# Reading a minibinder's interface, mutation by mutation

The starting design is an 88-residue helical minibinder, and its target is a helix-turn-helix protein from Hyphomicrobiales, or possibly one domain of that protein. Every structure here is a computed model, and every outcome is a prediction drawn from such models, not a measurement.

Target sequence: MDIQQRVGQNIKSARTAAGLSQWQLVARIEALAEDTGVDQSYLSGLEAGRRNPTLQTLWLVAQALGVPLTQITDDGAIQAPG

Starting binder sequence: SRRRRRLRRIVRILKRLIRMLAKPDISKLDRVKRILAGSGHDAVRAGAVYLSVVRERHGDDRRQLLRARKRLRKMLKKVLRMVRRELQ

The binder sets its third and fourth helices against one target helix and the loop that follows it. Along helix 3, binder A43 and A46 touch target W23, V49 meets Q24 and A27, and Y50 lies over E30 and A31. Farther on, binder V53 contacts target R28 and A31, V54 also reaches A31, and R57 rests against L32.

Helix 4 supplies the salt bridges. Binder R67 pairs with target E34, while R71 pairs with E30, hydrogen-bonds to its backbone and leans on E34. Binder M75 also touches target E30, and M82 sits against W23.

Each mutant is compared with the parent, meaning the best design up to that point.

## Around target E30 and W23

The first mutation, M75R, replaces a binder methionine that lies against target E30. Its predicted effect on binding is favorable, and the mutant becomes the parent. R75 forms a salt bridge with E30, while binder R71 gives up its own bridge to that residue. Arginine probably suits the position because it keeps a long side chain and adds a positive charge beside the carboxylate, although the bridge is handed over rather than added.

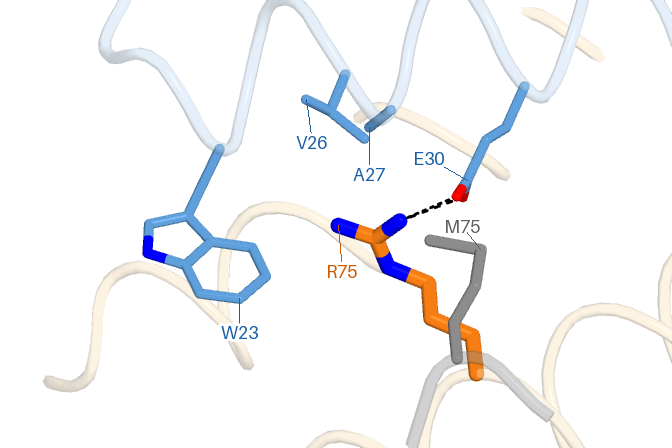
M75R beside target W23, V26, A27 and E30, with the old side chain in gray, the new one in orange and target residues in blue. The close-ups each come from a single predicted structure, whose polar contacts are dashed; the text counts only contacts that most of the models share.

A46S adds a hydroxyl to a binder alanine that touches target W23. In the models this variant looks like a better binder than the parent, and it is carried forward. S46 contacts both W23 and Q24, and binder D42 gains a hydrogen bond to target S21. A small, uncharged polar group seems to fit here, and may help this end of helix 3 settle against the target.

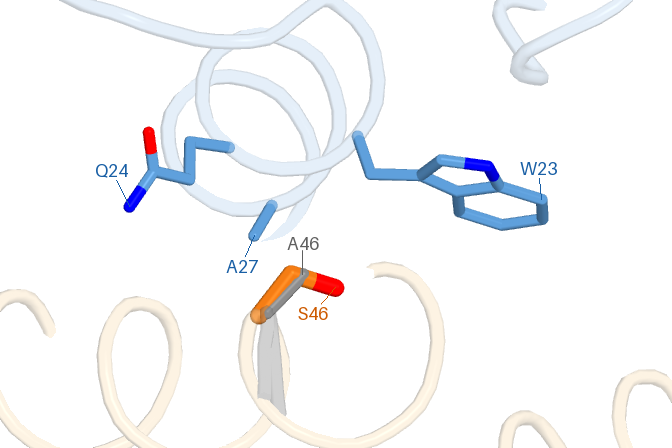
A46S with target W23, Q24 and A27.

Y50F removes the hydroxyl from the binder ring lying over target E30 and A31. With this mutation, the target is expected to find the binder a tighter partner, so F50 joins the parent. The ring touches the same residues as before, and the contacts do not explain the gain. One possibility is that the ring does the useful work, while the hydroxyl pays a price for being partly shielded from water.

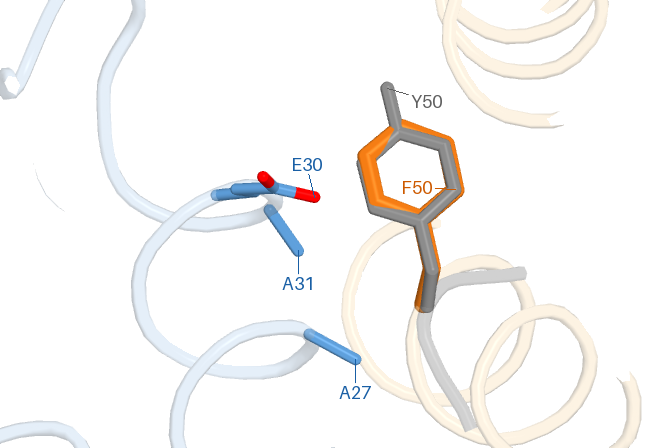
Y50F with target A27, E30 and A31.

A43Y puts a large aromatic side chain in place of a binder alanine that touches target W23. When it is introduced into the parent, predicted binding is greatly weakened, and A43 stays. The mutant cannot be placed on the target with confidence, so there are no new contacts to inspect. The likeliest reading is that the space beside W23 admits a methyl group but not a tyrosine ring.

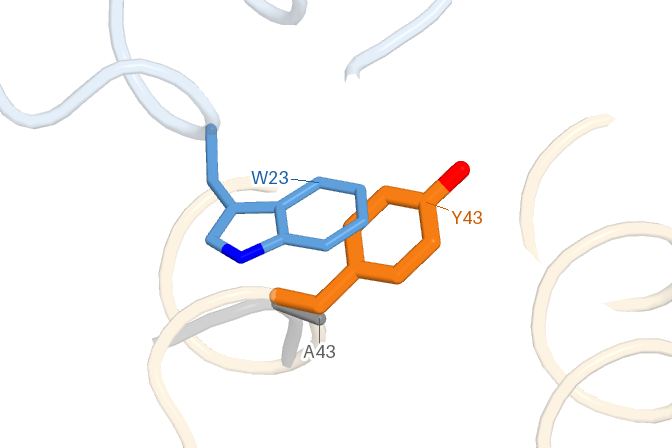
A43Y with target W23.

## Helices 1 and 2

R12E reverses a charge on binder helix 1, where the arginine has no lasting contact with the target. It makes for an essentially unchanged binder in the predictions and is not kept. The glutamate also stays clear of the target, which probably explains why the sign of the charge matters so little.

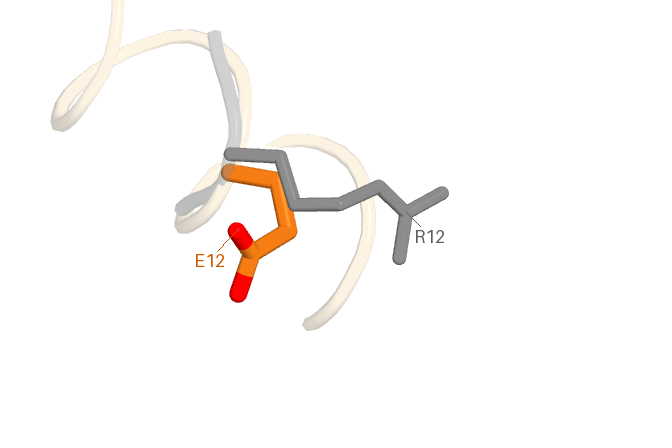
R12E, with no target residue near enough to be drawn.

R2E makes the same swap near the binder's N-terminus, at another arginine lacking a stable target contact. The computed effect on binding is neutral, and the parent stands. E2 finds no partner either. Glutamate near the start of a helix often helps stabilize it, but any such benefit does not show in this comparison.

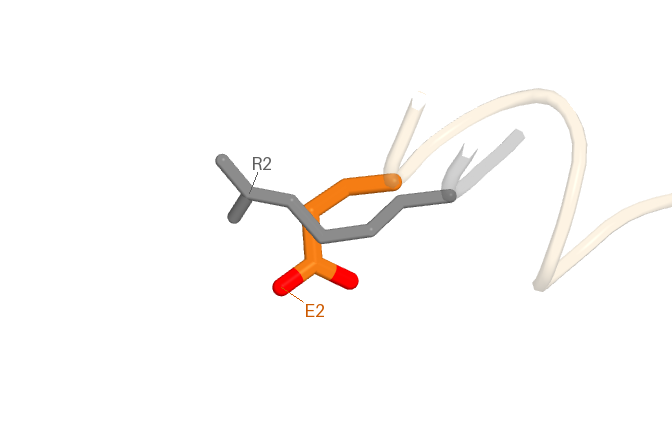
R2E, with no target residue within drawing range.

R31A shortens an arginine on binder helix 2 that does not consistently touch the target. The modelled variant looks like neither a better nor a worse binder than the parent, so R31 remains. Alanine makes no lasting contact either, suggesting that the long, charged side chain contributes little to recognition.

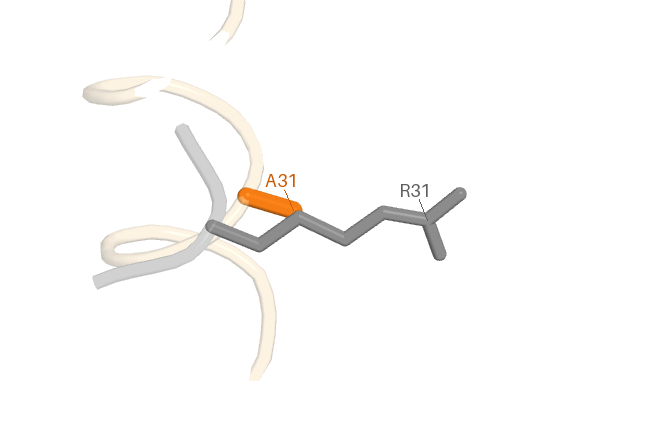
R31A, with no target residue close by to show.

The next mutant combines R2E with K77I on binder helix 4, and neither original residue holds a contact with the target. If both mutations are built in, the target is predicted to find an essentially unchanged partner, and neither is retained. E2 and I77 both stay off the interface. Since R2E alone is also neutral in the models, K77I appears to add little.

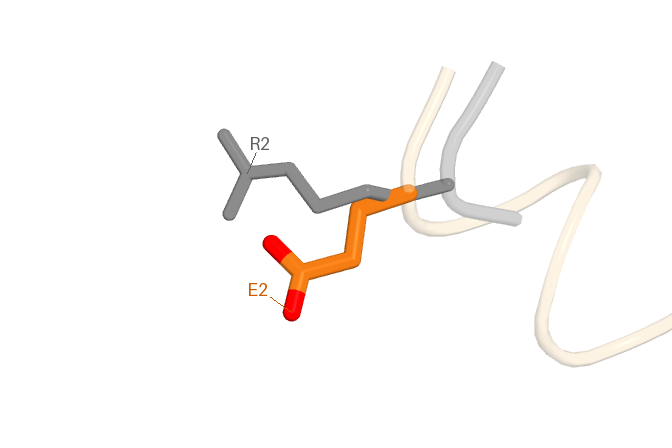
The R2E mutation of this pair, with no target residue near enough to appear.

## Along helices 3 and 4

R45E and M82I arrive together. Binder R45 has no regular target contact, whereas M82 lies against target W23. When the pair is introduced, predicted binding is improved, and both mutations pass into the parent. I82 still touches W23, and E45 remains without a partner. The branched isoleucine may offer the tryptophan a firmer surface, or the charge reversal may ease repulsion within this arginine-rich binder. Neither mutation is tested alone, so neither can claim the gain.

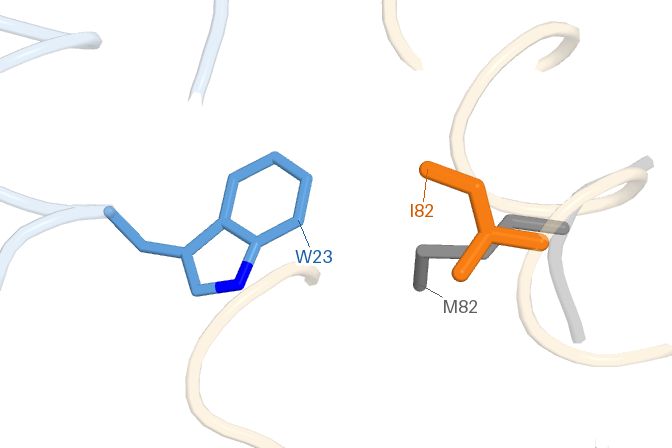
The M82I mutation of this pair, with target W23.

F50W and V54I enlarge two binder side chains: the phenylalanine over target E30 and A31, and the valine beside A31. Together they make for about the same binder by prediction, and the parent keeps F50 and V54. W50 extends its reach to target A27 and I54 still meets A31, but binder R71 loses a hydrogen bond that it makes in the parent to the backbone of target A33. The extra bulk seems tolerated without paying off, though opposite effects of the two mutations could be cancelling.

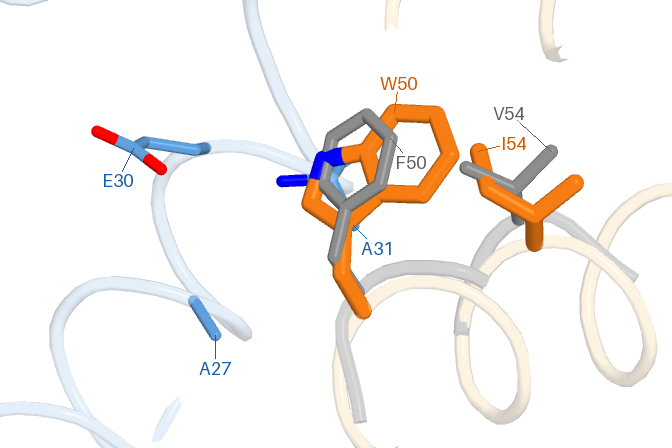
F50W and V54I with target A27, E30 and A31.

R75G removes the binder side chain that, in the parent, lies along target A27 and forms the salt bridge with E30. The predicted effect on binding is detrimental, so R75 stays. Glycine makes no lasting contact, and binder S46 slips away from target Q24. Binder R71 resumes its bridge to E30, evidently without making up the loss. This suggests that R75 provides packing as well as charge, and glycine may also loosen the helix.

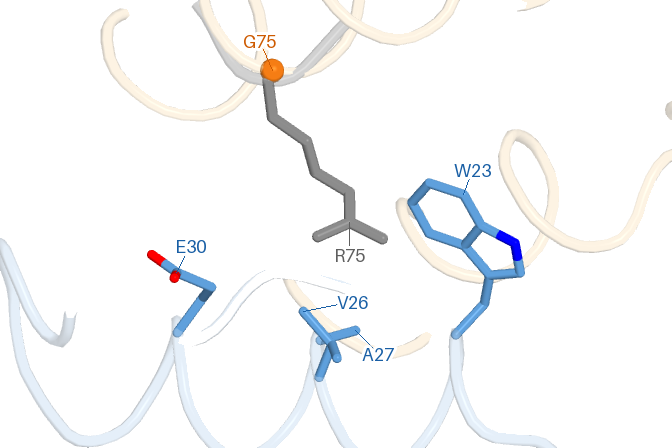
R75G with target W23, V26, A27 and E30.

S46D places a negative charge where the binder's serine touches target W23 and Q24. This variant looks like a far worse binder than the parent in the predictions and is discarded. Modelling yields no reliable arrangement of the complex. Given that alanine and serine both fit, aspartate may be too bulky, or its carboxylate too costly to bury against the tryptophan.

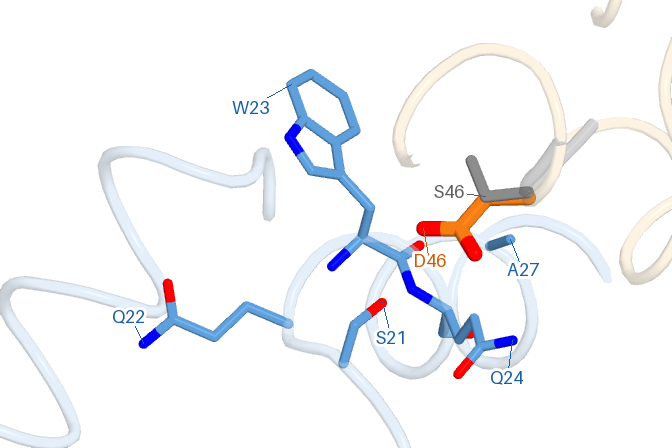
S46D, with the variant laid onto the parent's pose, among target S21, Q22, W23, Q24 and A27.

R71E reverses the charge of a binder arginine that hydrogen-bonds to the backbone of target E30 and A33 and rests against E34. With it, the target is expected to find a much looser partner, and the parent retains R71. The new glutamate sits near the like charges of target E34 and D35. Repulsion is a likely cause, compounded by the fact that a carboxylate cannot donate hydrogen bonds to backbone carbonyls as arginine does.

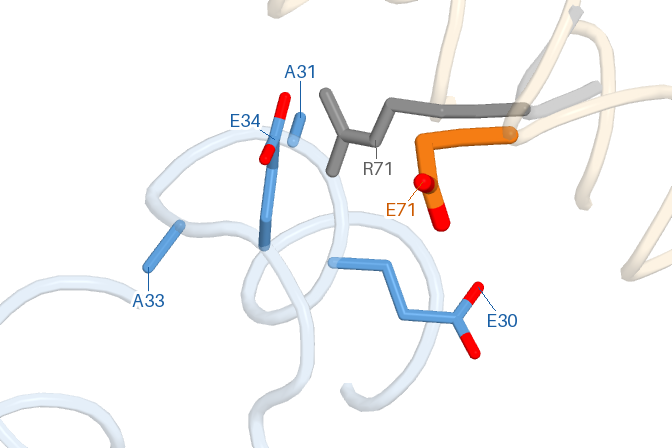
R71E with target E30, A31, A33 and E34.

V49A trims a binder valine that contacts target A27 in the parent. When it is introduced, computed binding is weakened, so the valine stays. A49 only grazes target Q24 and A27. Nearby, binder V53 picks up target L32 while V54 loses A31. Valine probably fills a space that alanine leaves open, and helix 3 may shift a little in response.

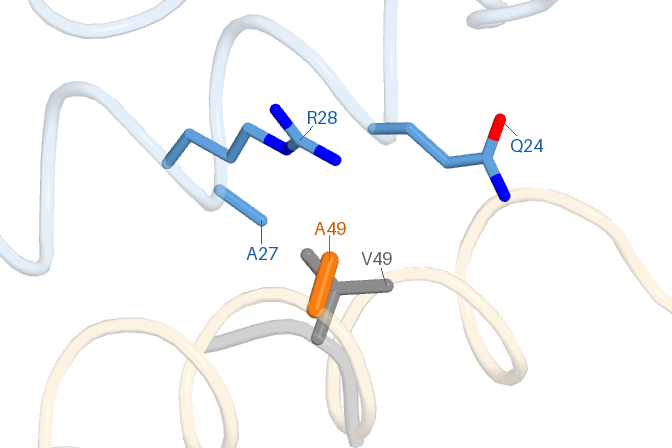
V49A with target Q24, A27 and R28.

D42A removes the carboxylate from a binder residue that hydrogen-bonds to target S21 and lies against W23. It makes for a worse binder in the models and is not adopted. The hydrogen bond disappears, A42 hardly reaches W23, and binder S46 loses touch with target Q24. The aspartate appears to pin this end of helix 3 in place, thereby supporting its neighbor's contacts.

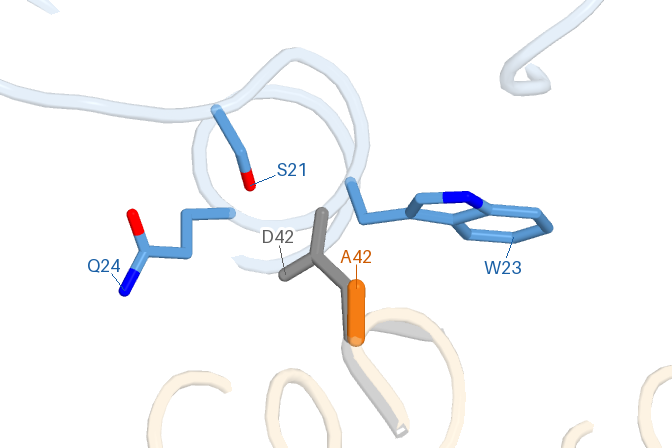
D42A with target S21, W23 and Q24.

R67Y exchanges the binder arginine that forms a salt bridge with target E34 for a tyrosine. The predicted effect on binding is neutral, and R67 is kept. Y67 hydrogen-bonds to E34 and lies against it, plausibly standing in for the bridge. Elsewhere, binder V49 gains contact with target Q24, while V54 loses A31 and R71 loses its hydrogen bond to the A33 backbone. These gains and losses may roughly balance.

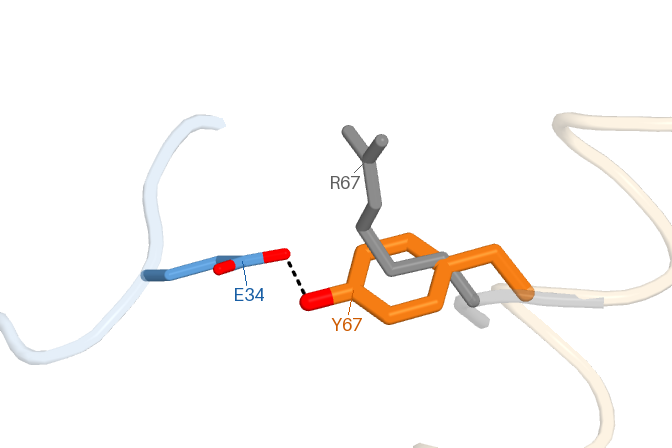
R67Y with target E34.

F50A strips away the binder ring that covers target E30 and A31. The modelled variant looks like a far worse binder than the parent, which keeps F50. No trustworthy bound position emerges for it. Tyrosine, phenylalanine and tryptophan all sit on this patch, so a large aromatic surface is probably what the position needs, and a methyl group cannot supply it.

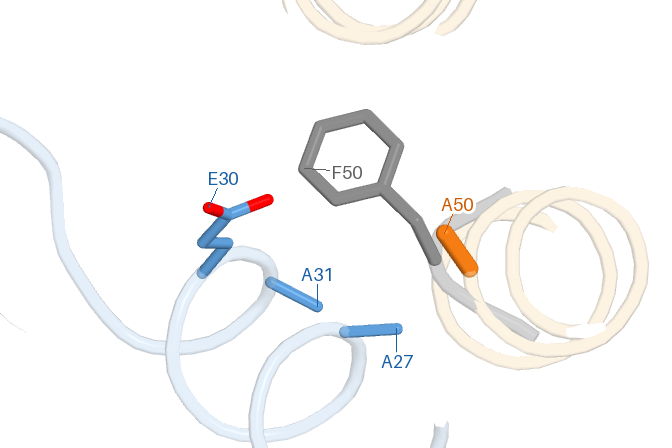
F50A with target A27, E30 and A31.

## The assembled interface

The best design overall carries R45E, A46S, Y50F, M75R and M82I. It is predicted to bind far better than the starting design, and its interface is modelled with confidence.

Final binder sequence: SRRRRRLRRIVRILKRLIRMLAKPDISKLDRVKRILAGSGHDAVESGAVFLSVVRERHGDDRRQLLRARKRLRKRLKKVLRIVRRELQ

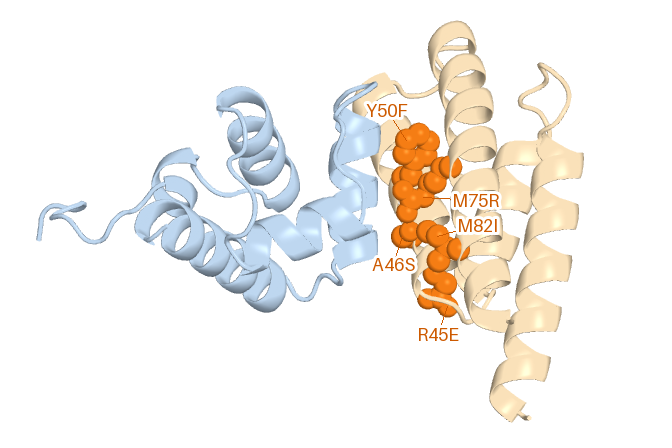
The whole final complex, with the target in pale blue, the binder in pale orange and side chains that differ from the start as orange spheres.

## What the target wants

Around target W23, the predictions favor a close fit from small binder residues: alanine at 43 and serine at 46, with D42 hydrogen-bonding to target S21. Binder V79 and I82 complete the tryptophan's nonpolar surroundings, although V79 is never varied and the gain with I82 cannot be separated from R45E.

Over target A27, E30 and A31, the models favor valine over alanine at binder position 49 and an aromatic ring at 50, with phenylalanine ahead of tyrosine. Binder V53, V54 and R57 extend this contact toward target L32.

Facing the acidic stretch from target E30 to D35, they favor arginine at binder positions 71 and 75, the former for backbone hydrogen bonds and the latter for packing and a salt bridge. Position 67 accepts either arginine or tyrosine as a partner for target E34.

The predictions argue against a bulky ring at binder position 43, a negative charge at 46 or 71, and cutting back the side chains at 42, 49, 50 or 75. The mutations tried on helices 1 and 2, away from the interface, offer no predicted advantage.